User: Here is an antibody Fv directed at a transcription elongation factor from the TACK group, possibly a single domain of it. How does it sit on the target?

Target: MCIVGRRRRKKIVKVYKPKIPKIFTCPVCGSKSLNITINRKDGNAYVKCANCKLEWSTNVKSYEETIDIYHKLFDEYIDRLE

Starting design: VH: EVKLLESGGGLVQPGGSQKLSCAASGFPVSSYSMSWVRQAPGKGLEWIGEISVPNGETNYTPSLKDKFIISRDNAKNTLYLQMSKVRSEDTALYYCARGSALGLEYWGQGTTLTVSS VL: DIVMTQAAFSNPVTLGTSASISCRSSKSLFREGHATLLYWYLQKPGQSPQLLIYQVSRRLSGVPDRFSSSGSGTDFTLRISRVEAEDVGVYYCAQDSYTPLTFGGGTKLEIK

This is the structural model for those sequences.
């Protein structure tokens, strides 16, 4: 499997692992206390701050990850707080 | 535009049941915590309870827990308050409100429940 | 349940002067490592409540800066500088640091 040079590499190497935090900074209170959970079975994501009352759910596409949900939080929740 | 519209109030007999509705527009009810708050005539605000996200967990004011059931229908984008064994002290204006990290930001106009004595 | 105590009436105020509304909780709302979830709502005559202040002292967008709020522990105060006719109504403090969410009894602000 790991023989290099004699024949085509058959394996697509995903050598990157983005530094996606397990706990995010809450944009309302500033504490590193924001949890993002994706439920692939139900197709939703849940965002909750352990420090304040931030709590939000949104739909998730199959290719989205927690960092994408974090960006969605700003676009759909935070920027619309008024 | 976020809007909340309560309905289903009216006159009910003591001991009876009633179901109030809160039609939401401008946001999915599945994305936000939603609360019911009531106000008896000439009195202050009383929080009844909430339904949370994503799984619809509910929390109630303990003294009201056995009288009220909060639910929602995500397909109809509607919040409900089911009331049982109503008494005269349940006469009030009933509001629904959307919760956020900032508090109860958006309120409907309320619907009035009157329990005959 | 946390009891939030407010006087039912303020003294009537002259337009353009300052008013203060006090709120006291039956238990400290301070929790180490947590925001203090103390709110102020205004209910104008014939209207639904509207949120003014969250997290003790933070104004909601669109709330004039003549509204200010401070406090900690059990004692909280809303100040309104340069009171205007549109400020009349009933002011409720509320806490959500502990479940259930509880409102104060409300303080009616009146103009002389």
């Amino acid at each position: 499997m790991c023989i290099v040079g004699r024949r085509r590499r058959k394996k697509i190497v995903k050598v990157y692992k983005p530094k996606i935090p397990k706990i995010f900074t809450c944009p309302v209170c500033g504490s590193k206390s924001l949890n993002i959970t994706i439920n692939r079975k139900d197709g939703n994501a849940y965002v909750k701050c352990a420090n304040c009352k931030l709590e939000w759910s949104t739909n998730v596409k199959s290719y989205e990850e927690t960092i994408d949900i974090y960006h969605k939080l700003f676009d759909e929740y935070i920027d619309r707080l008024e | 535009e976020v809007k909340l519209l309560e309905s289903g109030g009216g006159l009910v007999q003591p001991g009876g049941s009633q179901k109030l509705s809160c039609a939401a527009s401008g946001f999915p009810v599945s994305s936000y915590s939603m609360s019911w708050v009531r106000q008896a005539p000439g009195k202050g605000l009383e929080w009844i309870g909430e339904i949370s996200v994503p799984n619809g967990e509910t929390n109630y004011t303990p003294s009201l827990k056995d009288k009220f059931i909060i639910s929602r229908d995500n397909a109809k984008n509607t919040l409900y308050l089911q009331m049982s064994k109503v008494r005269s002290e349940d006469t009030a204006l009933y509001y629904c409100a959307r919760g956020s990290a900032l508090g109860l930001e958006y309120w409907g106009q309320g619907t009035t429940l009157t329990v005959s004595s | 349940d946390i009891v939030m105590t407010q006087a039912a009436f303020s003294n009537p105020v002259t337009l353009g002067t300052s008013a203060s509304i006090s709120c006291r909780s039956s238990k400290s709302l301070f929790r180490e490592g947590h925001a203090t979830l103390l709110y102020w709502y205004l209910q104008k005559p014939g209207q639904s409540p509207q949120l003014l202040i969250y997290q003790v002292s933070r104004r909601l967008s669109g709330v004039p800066d003549r509204f200010s709020s401070s406090g900690s522990g059990t004692d909280f105060t809303l100040r309104i500088s340069r009171v205007e006719a549109e400020d009349v109504g009933v002011y409720y403090c509320a806490q959500d640091s502990y479940t259930p969410l509880t409102f104060g009894g409300g303080t009616k602000l009146e103009i002389k």

Advisor: Structures and binding effects here are all computed, not measured, and numbering runs sequentially along each chain. Heavy S31, S52 and V53 line the target's E55–S57 strand, while heavy CDR3 lies against target V28, L54, Y77 and L81. Light CDR1 holds the target loop around N51, and light D96 forms a salt bridge with target K53.

User: What does light G33Y/A35L do?

Advisor: Predicted affinity is much lower. In CDR1, G33 only grazes target N51, while A35 hydrogen-bonds to it through the backbone and packs against C52. The mutant cannot be placed reliably. The added bulk may crowd this loop, but neither substitution can be singled out.

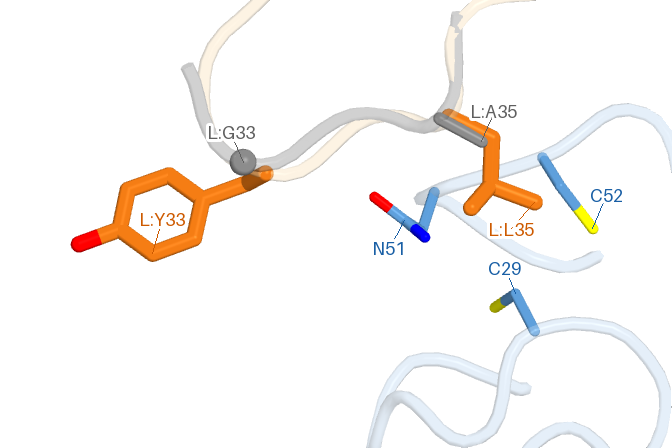
Light G33Y/A35L overlaid on the earlier pose near target C29, N51 and C52, with old side chains gray, new ones orange and target residues blue. Throughout, dashed lines are the polar contacts of just the one model drawn; the text follows the consensus of the predictions, so the two can differ.

User: And heavy A101D?

Advisor: This mutant is expected to be a much weaker binder. A101, in CDR3, nestles against target V28 and L54, and its backbone hydrogen-bonds to Y77. No dependable pose emerges with aspartate, plausibly because burying a charge among hydrophobic groups is costly.

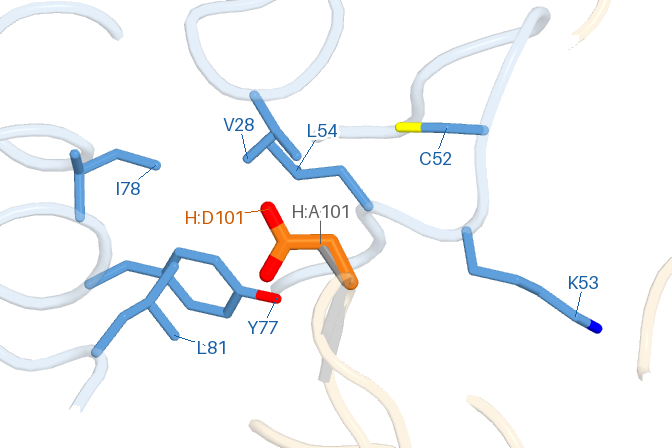
Heavy A101D overlaid on the earlier pose near target V28, L54 and Y77.

User: How about heavy V53F?

Advisor: Predicted affinity drops sharply. This CDR2 valine fits against target Y46, E55, W56 and S57. The mutant's placement is uncertain, but a ring may be too large for so snug a site.

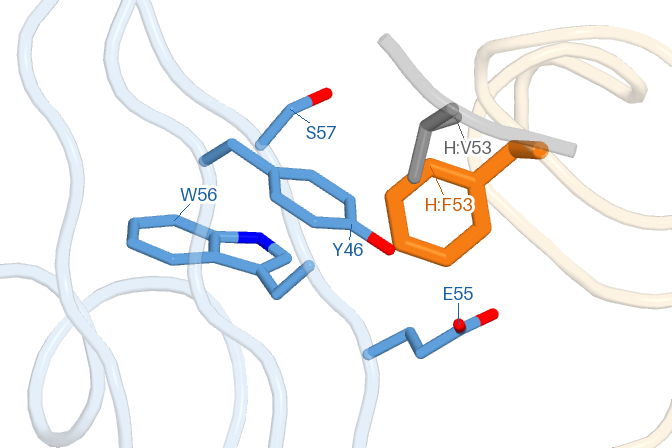
Heavy V53F with target Y46, E55, W56 and S57.

User: Next door, heavy P54Y?

Advisor: Predicted affinity is essentially unchanged. Tyrosine rests on target Y46 as proline does, while heavy S100 loses its packing with target Y77. The starting design remains the incumbent.

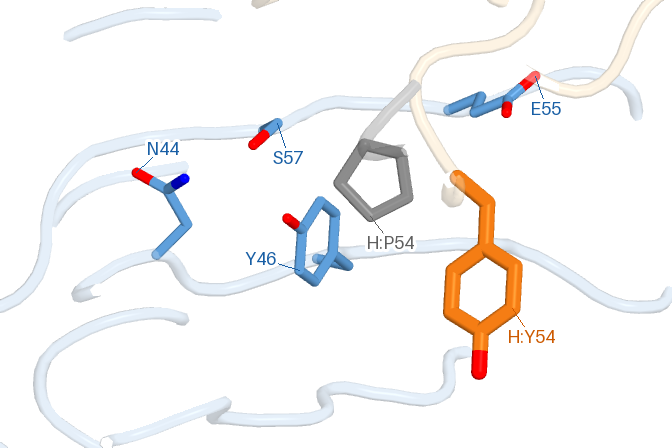
Heavy P54Y beside target Y46.

User: What about heavy S31I?

Advisor: It is expected to bind more weakly. This CDR1 serine hydrogen-bonds to the backbone of target S57 through both its own backbone and its hydroxyl. Isoleucine lacks that hydroxyl, a likely cost, though its pose is unresolved.

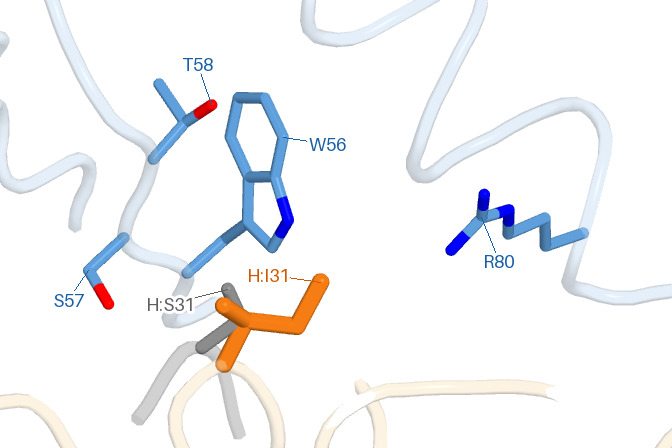
Heavy S31I near target W56, S57 and T58.

User: Light A35I?

Advisor: The predicted affinity stays about level. The backbone bonds to target N51 survive, and packing shifts from C52 to C29, apparently an even trade.

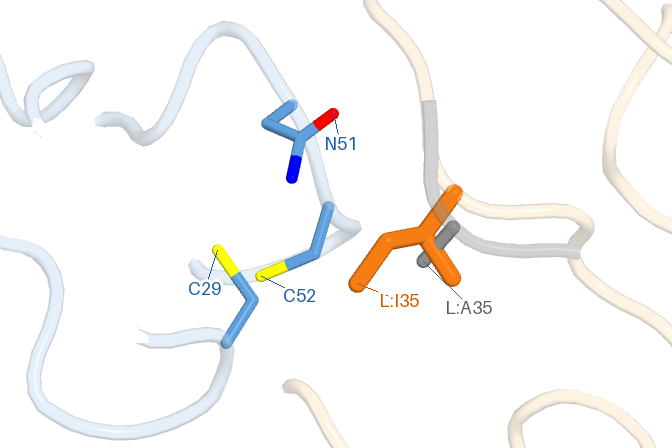
Light A35I with target C29, N51 and C52.

User: What happens with heavy S31L?

Advisor: A much weaker binder is expected. No reliable pose is found, and leucine, like isoleucine, cannot supply serine's side-chain bond to target S57. Both results suggest that this strand edge prefers a small polar partner.

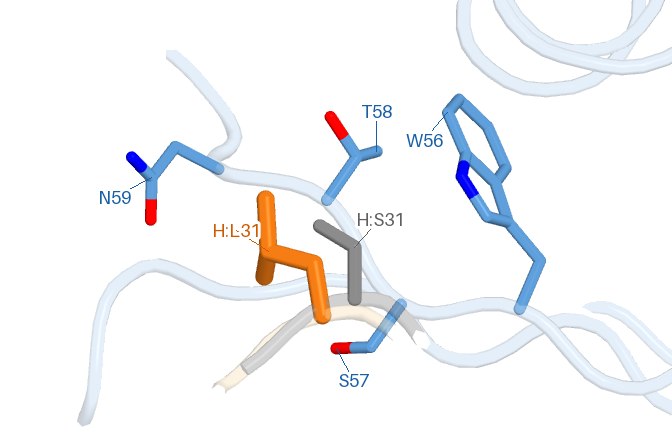
Heavy S31L overlaid on the earlier pose near target W56, S57 and T58.

User: And heavy A101S/light S61V?

Advisor: Predicted affinity is far lower, with no trustworthy pose. Serine brings a hydroxyl to alanine's nonpolar site by target V28 and L54, while valine replaces a light CDR2 serine touching target E82. Either could be responsible.

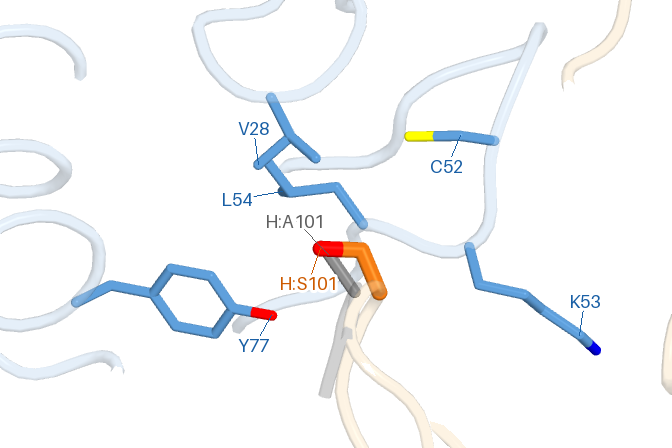
Heavy A101S overlaid on the earlier pose near target V28, L54 and Y77.

User: How does light G33Q fare?

Advisor: There is no real change in predicted affinity. Glycine skims target N51, and glutamine only skims A50 and N51, so the position seems peripheral.

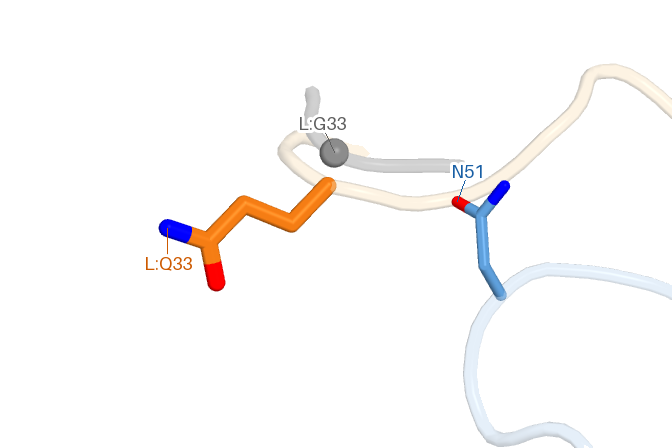
Light G33Q beside target N51.

User: Heavy A101I/L102F?

Advisor: The pair is expected to bind far more weakly. It enlarges both A101, against target V28 and L54, and L102, against L81, and the mutant has no convincing placement. Crowding is possible, but the two effects cannot be separated.

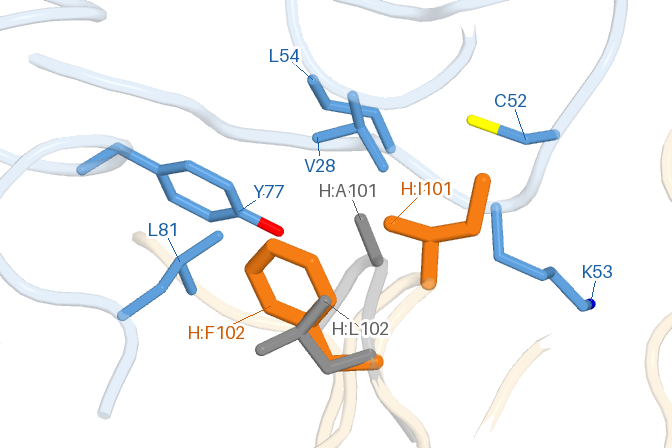
Heavy A101I/L102F overlaid on the earlier pose near target V28, L54, Y77 and L81.

User: What about light A35V?

Advisor: Predicted affinity is higher, making this the incumbent. Valine keeps the backbone bonds to target N51 and the packing on C52, and adds packing on N51. It seems to fill the space without shifting toward C29 as isoleucine does. The gain comes despite losing heavy S52's bond to target E55 and heavy S100's packing on Y77.

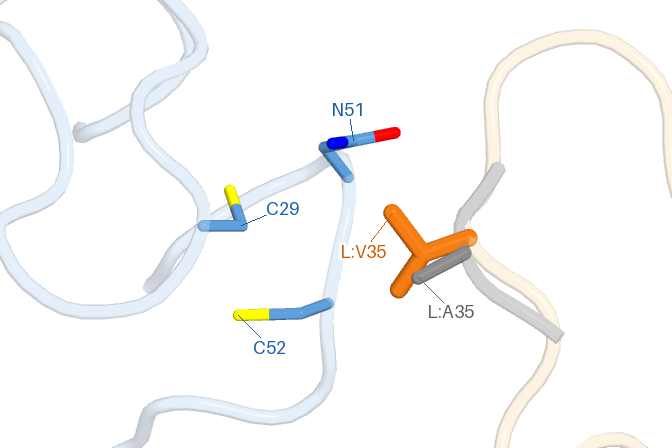
Light A35V with target C29, N51 and C52.

User: On that background, heavy S100D?

Advisor: This is expected to be a stronger binder, and it becomes the incumbent. The CDR3 serine only brushes target K53 and Y77. Aspartate packs against Y77, hydrogen-bonds to it and forms a salt bridge with R80. Unlike at neighboring heavy 101, the acid has a positive partner here, which probably explains the contrast.

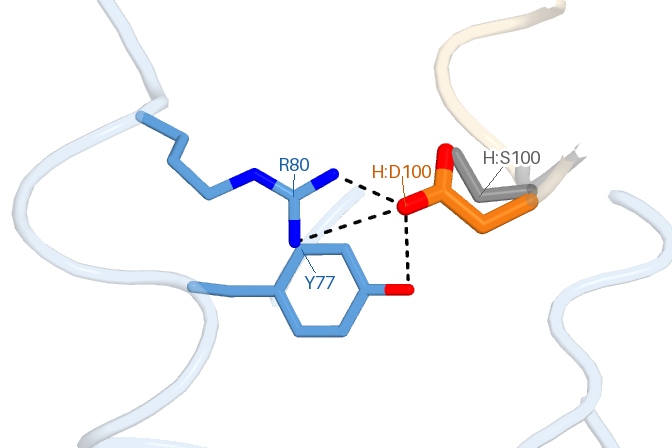
Heavy S100D with target Y77 and R80.

User: And heavy L102F/light Y54F?

Advisor: Predicted affinity rises, and both are carried forward. In the incumbent, heavy L102 packs against target Y77, R80 and L81; phenylalanine keeps these and reaches V28. Light 54, in the framework, goes from grazing target V28 and L81 to grazing only V28, and light S61 loses its packing on R80. Broader hydrophobic coverage may explain the gain, though neither substitution is isolated. Since heavy F102 can be accommodated, suspicion for the earlier pair leans toward A101I.

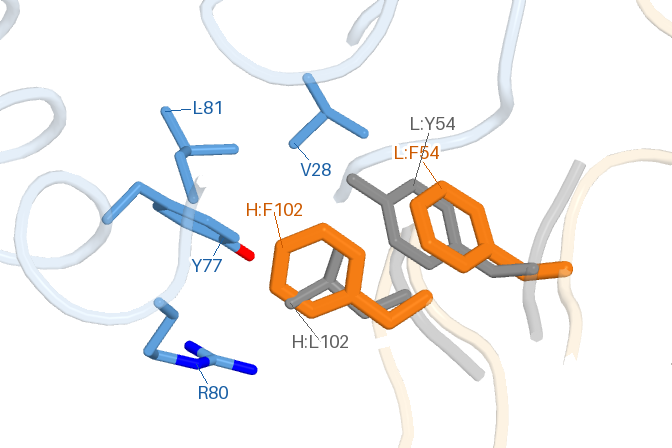
Heavy L102F/light Y54F with target V28, Y77, R80 and L81.

User: What does heavy Y32R/D100I do?

Advisor: Predicted affinity falls steeply. In heavy CDR1, Y32 packs on target W56 and E76 and hydrogen-bonds to E76; arginine packs on W56 and Y77 without that bond. Isoleucine gives up aspartate's links to Y77 and R80 and touches K53 instead. Heavy S31 and light H34 also lose hydrogen bonds. New contacts, heavy S33 with target E55 and light Q55 with C29, apparently cannot compensate. The incumbent stands.

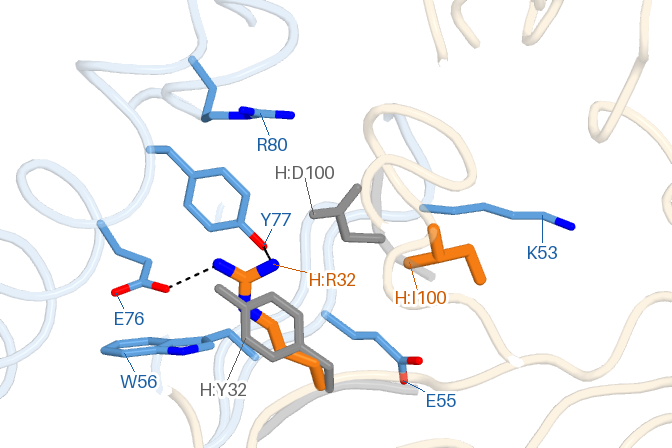
Heavy Y32R/D100I with target K53, W56, E76, Y77 and R80.

User: How about heavy S52R/light S61K?

Advisor: A stronger binder is predicted, and it takes over as the incumbent. Heavy S52, in CDR2, hardly reaches target E55, whereas arginine forms a salt bridge with it, albeit near the like charge of K48. Light S61 only brushes target R80, whereas lysine packs along R80 and E82 and hydrogen-bonds to the D79 backbone. Longer reach may help at both sites, but their shares are unknown.

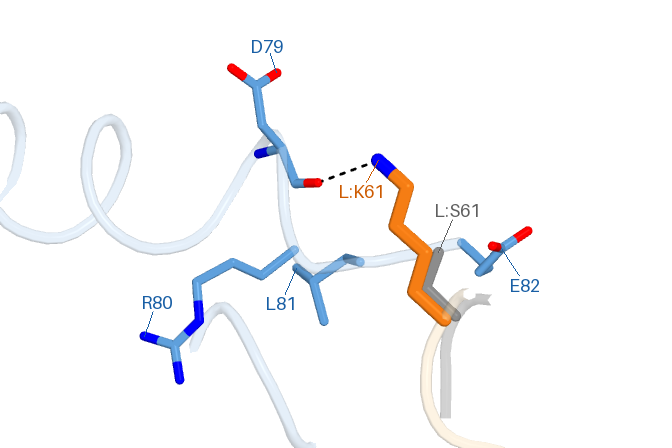
Light S61K with target D79, R80 and E82.

User: And light Y39R?

Advisor: Predicted affinity is about the same, so the incumbent stays. This CDR1 tyrosine scarcely meets target K53, and arginine makes no lasting contact, so little seems to be at stake.

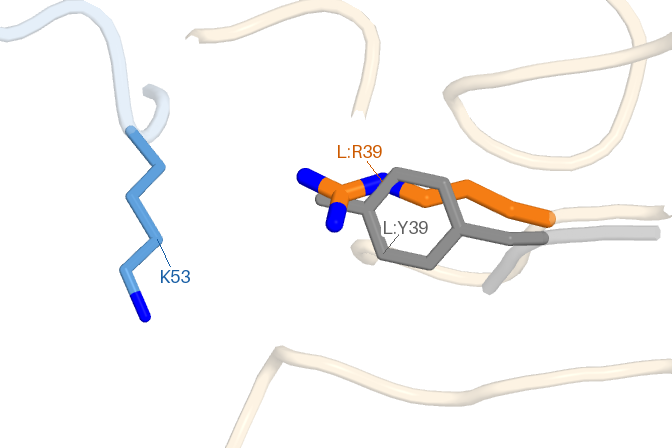
Light Y39R near target K53.

User: Which design comes out best, and what does this target want?

Advisor: The best carries heavy S52R/S100D/L102F and light A35V/Y54F/S61K. Its predicted affinity is far higher than the starting design's, and its interface is modelled with confidence.

Final design: VH: EVKLLESGGGLVQPGGSQKLSCAASGFPVSSYSMSWVRQAPGKGLEWIGEIRVPNGETNYTPSLKDKFIISRDNAKNTLYLQMSKVRSEDTALYYCARGDAFGLEYWGQGTTLTVSS VL: DIVMTQAAFSNPVTLGTSASISCRSSKSLFREGHVTLLYWYLQKPGQSPQLLIFQVSRRLKGVPDRFSSSGSGTDFTLRISRVEAEDVGVYYCAQDSYTPLTFGGGTKLEIK

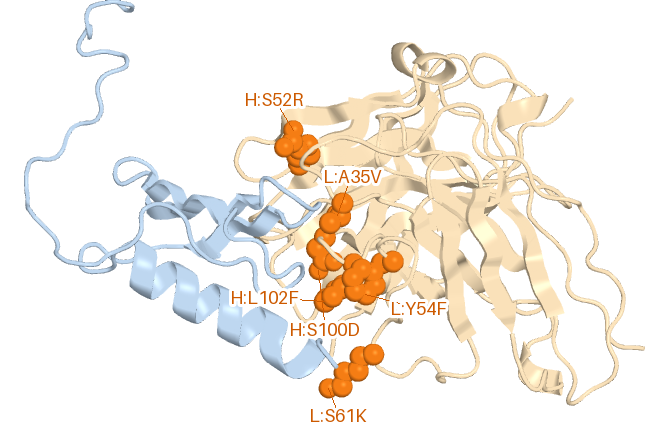
The final complex, with the target pale blue, the binder pale orange and side chains that differ from the start as orange spheres.

Along the target's E55–S57 strand, the predictions favor serine at heavy 31 for backbone hydrogen bonding and a compact valine at heavy 53. The hydrophobic patch of target V28, L54, Y77 and L81 suits a small alanine at heavy 101 beside a large nonpolar residue at heavy 102. At the target's N51 loop, light 35 does best with valine, its backbone bonds intact.

Around these, the predictions favor matched polar partners: heavy D100 for target Y77 and R80, heavy Y32 for E76, and light D96 for K53. Long basic side chains at heavy 52 and light 61 are favored as a pair.

They argue against bulky hydrophobes at heavy 31, a large ring at heavy 53, an acid at heavy 101, and giving up heavy Y32 and D100 together. The single substitutions at heavy 54, light 33 and light 39 make little predicted difference.